Interviewer: The target is an HTH cro/C1-type domain-containing protein from Eubacteriales: MNDKIFGEYLRSLRKSQNPPMTQEQLAKAIGRSKMTVSQFEKGKNAPPQGELLEKIISTLTLTTEQENRLRFLSSESRRTVPCDIEDYFFENPSICKAIRAAQASSANDAFWNELSGRLKKNNDQED

The starting antibody Fv, with heavy (HC) and light (LC) chains each numbered sequentially, is: VH: DVQLKQSGPGLVQPSQSLSITCTVSGFSQTDYSDHWVRQSPGKGLEWLGVIWSDGSTDYNAAFISRLTISKDNSKSQVFFKMNSLQANDTGIYYCGREEDDDFLAYWGQGTSVTVSS VL: DIQMTQTTSSLSASLGDRVTISCRASQDIDGNVNWYQQKPDGTVKLLIYYTNKLQSGVPSRFSGSGSGTDYSLTISNLEQEDIATYFCQQYYDYPLTFGGGTKLEIK

Folding the sequences together gives this model.
């Protein structure tokens, strides 16, 4: 179950803080019990999502890649859209049109990596 | 280093209450949770309950009706009270400190409790 | 509740021996097992956490292993100070539960 993969990654990120963060400290910062954090990390509960997940992310000092990895693992386990892009996704209906077209043409992950790289390059140049 | 020191009476009359104080010292600046465990001749080690860093508690269902755990963070003290003691409550009572991940990294020296009629 | 079983209640060995103490959980606990040492004077200390992680200050002759329901503690090069009772404890779910203990004696 992907709940364990999320949980193991969360534990590793928490312990990699400087100084390392305990389950109690994380629980206090997000307004939950220590048992709730322990259950997420053990994969006994479905991963946090929405505001709770974003509060976890803002409490930890993470790179953008680590933040997006947590969001992906939570969304993958729950079969949902990552909450940081949810509004953007629904406010732009043409996203689904593009995804359906890509699916119909059997576009693979390499296609999406190339596209994201192109968009990142354009974004860096608009400064 | 974290140290846990326990105080409390060793001899208790049947039906009376047991009170133990666990005083904690150390270098850590993090909030902690503290557990209570007893050892009896007939049942070995039994987990009794925990007080979390925020002051909330969870108890073993077998003891919940007569057990109270509380604390005073300003004095670094955790208090254990169990009511209605009987002969089968005789044993050694320990406080244990969890640093992280649900394991008891540090233990008090134990309080030997005898319940005699 | 998760039951932890140590079928060997006592064990005799010679100095320098390698001994293995077994512990079985009533269900899969995903490596969430600790090992504690209780000295004859009643003092208790953590030896091993999460199956095989050595607690700070514990000699490297102590090691742990296992998975699923079956776990063990191994002591290599047995020393006089290792006279104690050894307990496994699961922390997969509450209530926390302990094995019955294995008393180690040196011949």
């Amino acid at each position: 179950m992907n709940d364990k993969i999320f949980g193991e990654y969360l534990r590793s990120l928490r312990k990699s803080q400087n100084p390392p963060m305990t389950q109690e400290q994380l629980a206090k910062a997000i307004g939950r019990s220590k048992m709730t954090v322990s259950q997420f990390e053990k994969g006994k509960n479905a991963p946090p999502q929405g505001e709770l997940l974003e509060k976890i992310i803002s409490t930890l000092t993470l790179t953008t890649e680590q933040e997006n990895r947590l969001r992906f693992l939570s969304s993958e386990s729950r079969r949902t859209v990552p909450c940081d892009i949810e509004d953007y996704f629904f406010e732009n209906p043409s996203i689904c049109k593009a995804i359906r077209a890509a699916q119909a043409s059997s576009a693979n992950d390499a296609f999406w990596n190339e596209l994201s790289g192109r968009l990142k390059k354009n974004n860096d140049q608009e400064d | 280093d974290v140290q846990l020191k326990q105080s409390g009476p060793g001899l208790v009359q049947p039906s009376q209450s047991l009170s133990i104080t666990c005083t904690v010292s150390g270098f850590s600046q993090t909030d902690y949770s503290d557990h209570w465990v007893r050892q009896s001749p007939g049942k070995g080690l039994e987990w009794l309950g925990v007080i979390w860093s925020d002051g909330s508690t969870d108890y073993n269902a077998a003891f919940i009706s007569r057990l109270t755990i509380s604390k005073d963070n300003s004095k670094s003290q955790v208090f254990f009270k169990m009511n209605s003691l009987q002969a089968n409550d005789t044993g050694i009572y320990y406080c244990g400190r969890e640093e992280d991940d649900d394991f008891l990294a540090y233990w008090g020296q134990g309080t030997s409790v005898t319940v005699s009629s | 509740d998760i039951q932890m079983t140590q079928t060997t209640s006592s064990l005799s060995a010679s100095l320098g021996d390698r001994v293995t103490i077994s512990c079985r959980a009533s269900q899969d606990i995903d490596g969430n097992v600790n090992w504690y040492q209780q000295k004859p004077d009643g003092t208790v200390k953590l030896l091993i956490y999460y199956t095989n992680k050595l607690q700070s200050g514990v000699p490297s002759r102590f090691s742990g292993s296992g998975s699923g329901t079956d776990y063990s503690l191994t002591i290599s090069n047995l020393e006089q100070e290792d006279i104690a009772t050894y307990f496994c404890q699961q922390y997969y779910d509450y209530p926390l539960t302990f094995g019955g203990g294995t008393k180690l004696e040196i011949k």

All structures and binding outcomes here are computed, not measured.

The first candidate has HC S53->D and LC Y92->R. The serine hydrogen-bonds to target E24, and the tyrosine rests against target K44. Would it bind more weakly than the start, or more strongly?

Designer: More weakly, the prediction says, with no reliable pose. Both mutations may put like charges together.

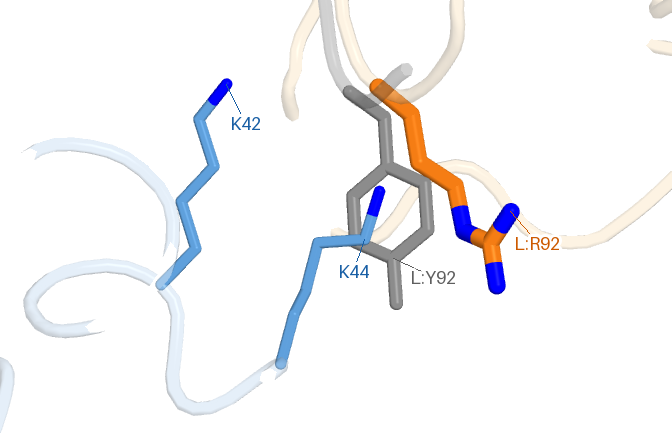
LC Y92->R overlaid on the earlier pose, with the old side chain gray, the new orange, and target K42 and K44 blue. Throughout, dashed lines are the polar contacts of just the one model drawn; the text goes by what most predictions agree on, which may be fewer bonds.

Interviewer: HC D101 forms salt bridges with target R14 and K15, hydrogen-bonds to Q23 and lies near E41. Does HC D101->N with LC Y92->E, beside target K44, strengthen binding?

Designer: No, predicted binding gets much weaker. The pose is uncertain, but losing the aspartate's charge is a plausible cause.

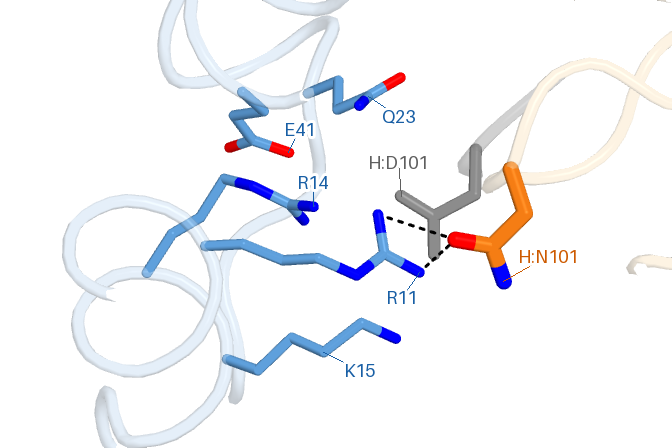
HC D101->N with target R14, K15 and Q23.

Interviewer: HC D102 pairs with target K34 and K42 and hydrogen-bonds to S38, while LC N32 grazes target K42. What is expected from HC D102->N, LC N32->D and, at target E24, HC S53->T?

Designer: Binding is likely much impaired. No clear pose emerges, though neutralizing an acid shared by two lysines could be costly.

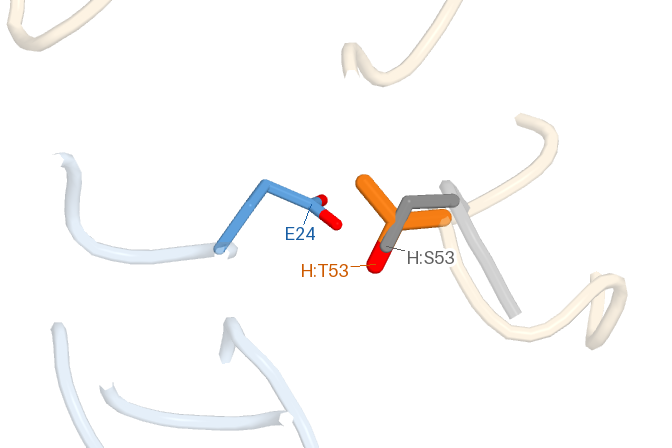
HC S53->T overlaid on the earlier pose, with target E24.

Interviewer: If those same HC sites take S53->N and D102->Q, which way would binding move?

Designer: Downward, as modelled, again without a dependable pose. Glutamine can hydrogen-bond but cannot replace the salt bridges, which may explain it.

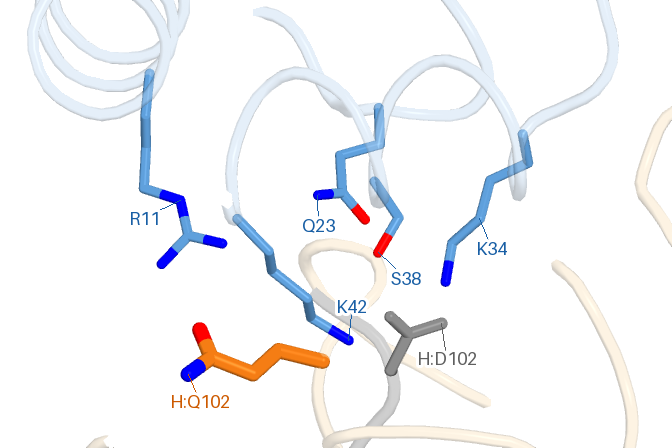
HC D102->Q overlaid on the earlier pose, with target K34, S38 and K42.

Interviewer: HC D31 pairs with target K28, and LC D30 with target K4. Is a candidate with HC D31->E, HC D102->G and LC D30->G stronger or weaker?

Designer: Far weaker in the prediction, with its placement unresolved. Removing two acids that face lysines probably hurts.

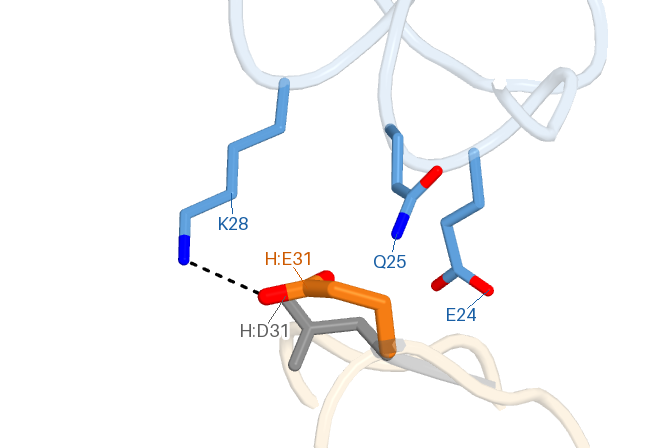
HC D31->E with target E24, Q25 and K28.

Interviewer: HC S33 just brushes target E24. Would HC S33->R bind better or worse when combined with HC D101->E, facing target R14 and K15?

Designer: Much worse, by computation, and no pose is trustworthy. The acid keeps its charge, so either longer side chain may simply fit poorly.

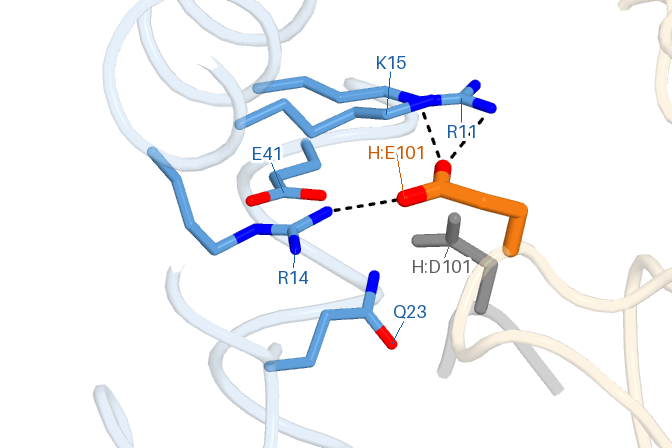
HC D101->E with target R14, K15 and Q23.

Interviewer: HC W52 lies against target K34. Would HC W52->D, with LC D30->S and LC Y92->F at target K4 and K44, bind more weakly or more strongly?

Designer: More strongly, as predicted, so this becomes the current lead. HC D52 forms a salt bridge with target K34, despite nearby E24. LC S30 hydrogen-bonds to target K4, while LC F92 contacts target K42 and K44, bonding to the latter through its backbone. The new charge pair may help, but no mutation is isolated.

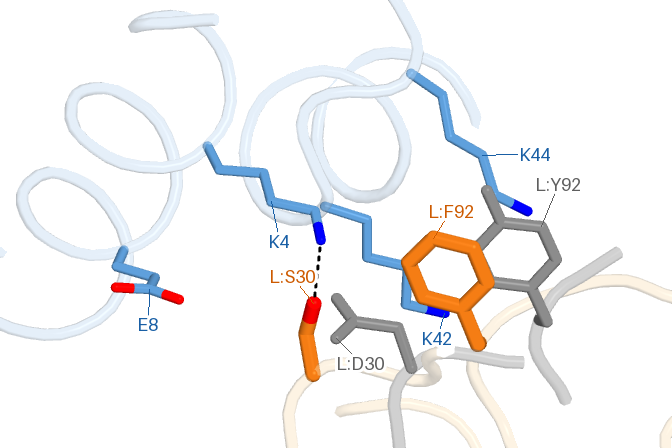
LC Y92->F and LC D30->S with target K4, K42 and K44.

Interviewer: Does HC D102->Q, at target K34 and K42, with LC S30->Y, at target K4, strengthen the current lead's hold?

Designer: No, modelled binding weakens sharply, leaving no convincing pose. As before, the lost charge at HC 102 is suspect.

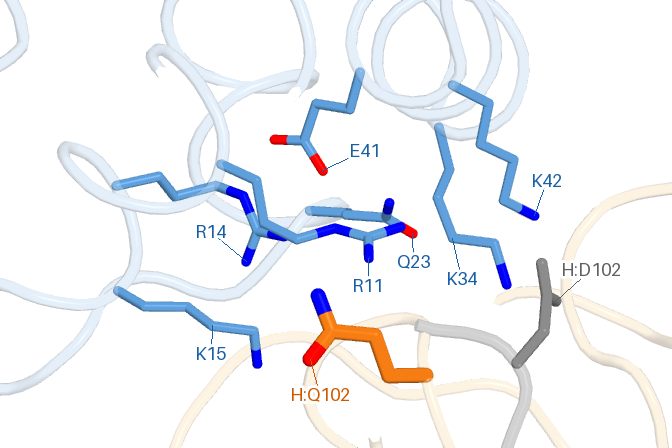
HC D102->Q overlaid on the earlier pose, with target K34 and K42.

Interviewer: Neither HC D54 nor HC F103 steadily touches the target. What is expected from HC D54->N with HC F103->I?

Designer: A large predicted improvement, and both are carried forward. HC N54 skims target E24 and K28, and HC I103 has no steady contact. HC V50 and D52 now meet target M35, and HC D52 bonds to target K34's backbone. Hydrogen bonds from HC D101's side chain to target Q23 and LC F92's backbone to target K44 disappear. Less repulsion from target E24 or reseated loops might help, but the contacts don't fully explain the gain.

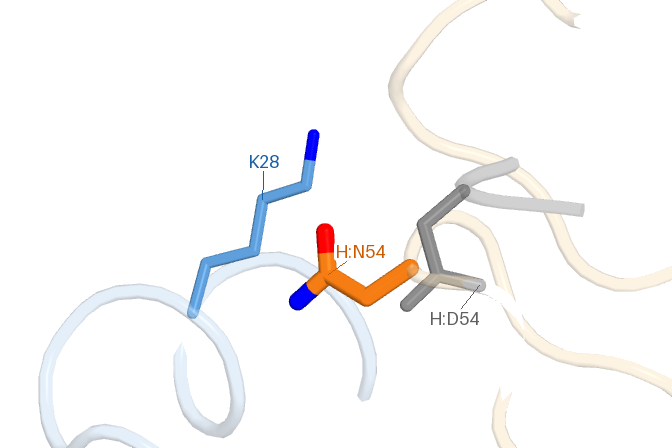
HC D54->N with target K28.

Interviewer: Like its neighbor D101, HC D100 pairs with target R14 and K15; it also contacts target T22 and Q23. With HC D100->Y, HC D101->Y and HC S53->N at target E24, where would binding move?

Designer: Steeply downward, in the prediction, with no settled pose. Bulky, neutral rings presumably suit this basic patch poorly.

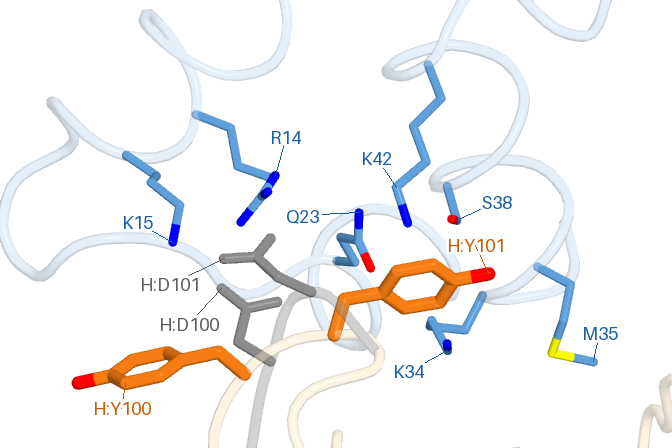
HC D100->Y and HC D101->Y overlaid on the earlier pose, with target R14, K15 and Q23.

Interviewer: Take HC D100->L at that patch, with LC F92->W at target K44. Stronger or weaker?

Designer: Much weaker, as computed. Leucine keeps contact with target T22 but loses the salt bridges and hydrogen bond, while tryptophan lies against target E8. Other hydrogen bonds to target Q23, S38 and K42 also go. Packing apparently cannot make up for these polar contacts.

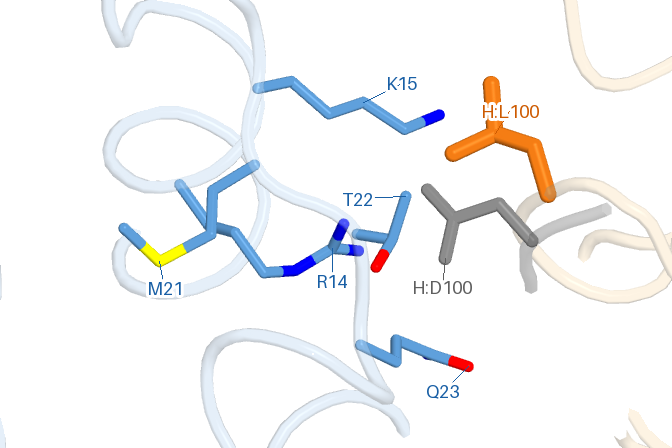
HC D100->L with target R14, K15 and T22.

Interviewer: LC V33 has no steady target contact. Would LC V33->L, with LC F92->Y at target K44, bind better or worse?

Designer: Neither; predicted binding is about the same, so the current lead stays. Tyrosine lightly touches target K4, K42 and K44, and HC S33 gains a backbone hydrogen bond to target E24. Either ring seems acceptable.

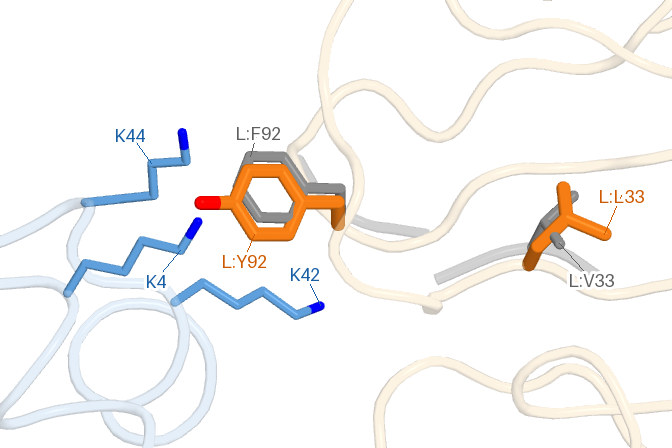
LC F92->Y and LC V33->L with target K4, K42 and K44.

Interviewer: HC D52 contacts target M35 and K34's backbone. Would HC D52->L, with HC D101->Y at the basic patch, bind more weakly or more strongly?

Designer: Far more weakly, the model suggests. Without a credible pose, I can only suspect the loss of both aspartates' polar contacts.

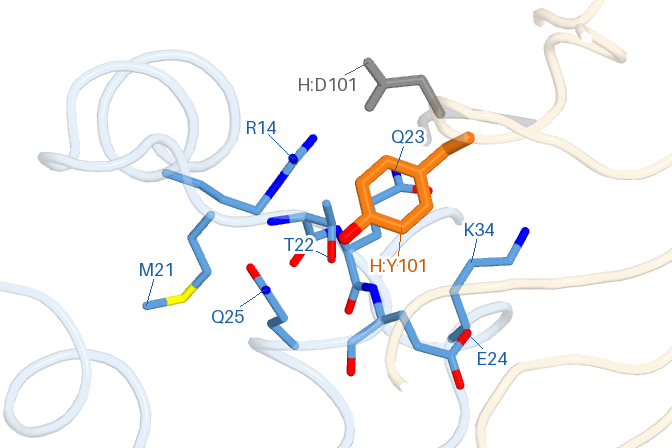
HC D101->Y overlaid on the earlier pose, with target R14, T22 and Q23.

Interviewer: HC T57 only grazes target M35. Does HC T57->N, with HC D52->E at target K34 and M35, strengthen binding?

Designer: No, it is predicted to weaken. Glutamate keeps the bond to target K34's backbone, but HC 50, 52 and 57 all lose target M35. HC D102 loses target S38, although LC F92 regains its bond to target K44. Poorer packing around the methionine may be responsible.

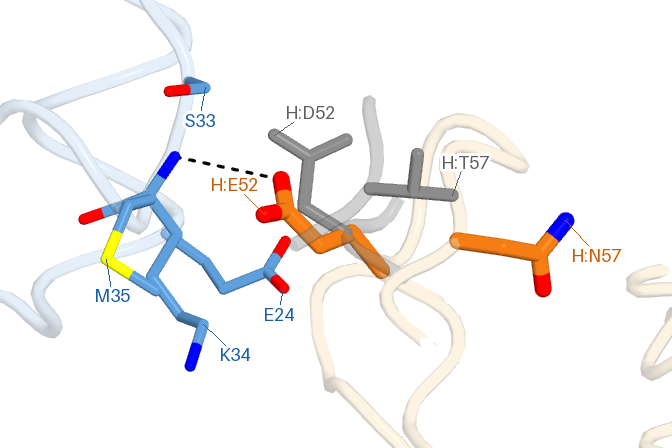
HC D52->E and HC T57->N with target E24, K34 and M35.

Interviewer: What is expected from HC S53->I, at target E24, with HC D101->S, at target R14, K15 and Q23?

Designer: Severely impaired binding is predicted. Isoleucine retains packing and the backbone bond to target E24 but lacks the bonding hydroxyl. Serine hydrogen-bonds to target R14 and Q23, without salt bridges. Either loss could matter.

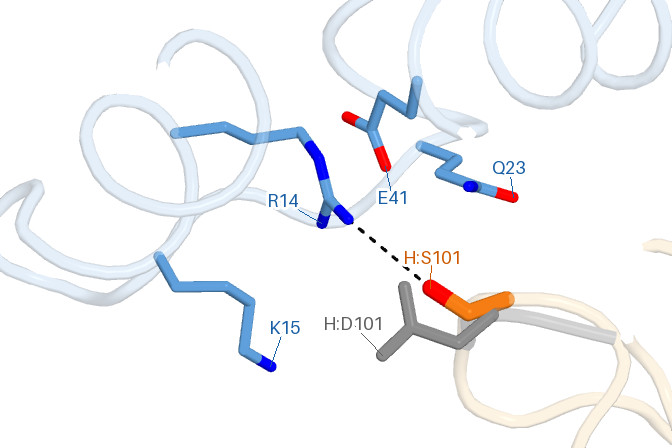
HC D101->S with target R14, K15 and Q23.

Interviewer: LC Y91's backbone bonds to target K42, and LC D93 forms a salt bridge with target K44. With LC Y91->V and LC D93->S, which way would binding move?

Designer: Upward, as modelled, and both join the current lead. Valine keeps the backbone bond, while serine scarcely reaches target K44. LC N32 now rests on target K42, and LC Y50 packs against and hydrogen-bonds to target R11. The smaller valine may let these neighbors settle closer.

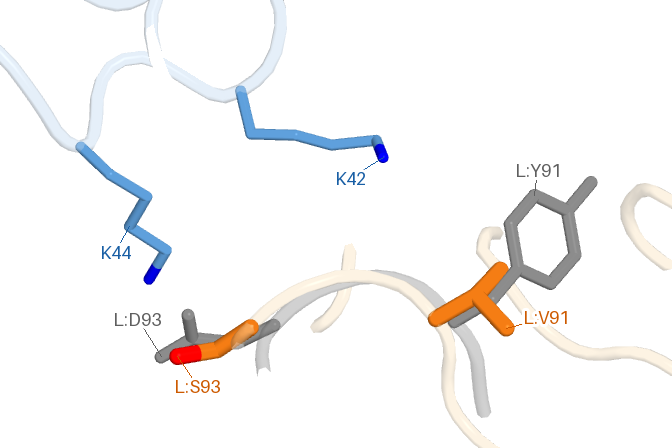
LC D93->S and LC Y91->V with target K42 and K44.

Interviewer: HC D52 contacts target S33, K34 and M35, HC S56 brushes the same stretch, and LC S30 bonds to target K4. Is a candidate with HC D52->E, HC S56->N and LC S30->R stronger or weaker?

Designer: Far weaker by prediction, despite some added contacts. Glutamate bonds to the backbone of target K34 and M35, and asparagine skims target S33. Arginine bonds to target K42's backbone but sits against the positive K4. That repulsion may contribute, as may contacts lost elsewhere with target M35 and S38.

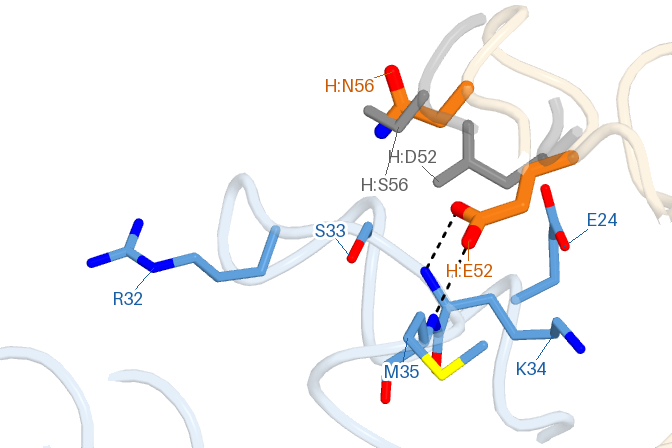
HC D52->E and HC S56->N with target S33, K34 and M35.

Interviewer: Which design comes out best overall?

Designer: The current lead, predicted to bind far better than the start. It carries HC W52->D, D54->N and F103->I, plus LC D30->S, Y91->V, Y92->F and D93->S: VH: DVQLKQSGPGLVQPSQSLSITCTVSGFSQTDYSDHWVRQSPGKGLEWLGVIDSNGSTDYNAAFISRLTISKDNSKSQVFFKMNSLQANDTGIYYCGREEDDDILAYWGQGTSVTVSS VL: DIQMTQTTSSLSASLGDRVTISCRASQDISGNVNWYQQKPDGTVKLLIYYTNKLQSGVPSRFSGSGSGTDYSLTISNLEQEDIATYFCQQVFSYPLTFGGGTKLEIK

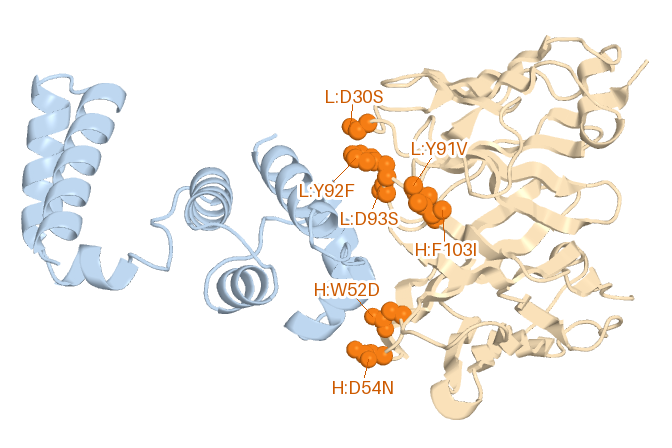
The final complex, with the target pale blue, the binder pale orange and side chains changed from the start as orange spheres.

Interviewer: What does this target want from a binder?

Designer: The predictions favor an acidic third HC loop: HC D100 and D101 facing target R14 and K15, HC D102 between target K34 and K42, and HC E98 also pairing with target K34. Every candidate replacing one of those aspartates fares worse, though always alongside other mutations.

They also favor serine at HC 53 against target E24, and a short aspartate at HC 52, packing with HC V50 around target M35. Neutral HC N54 and aliphatic HC I103 are favored as a pair. On the LC, they favor small residues at 30, 91 and 93, phenylalanine or tyrosine at 92, and Y50 within reach of target R11.

They argue against neutralizing the central aspartates, lengthening HC 52, or placing arginine beside the target's lysines. The salt bridges to target K4 and K44 appear dispensable.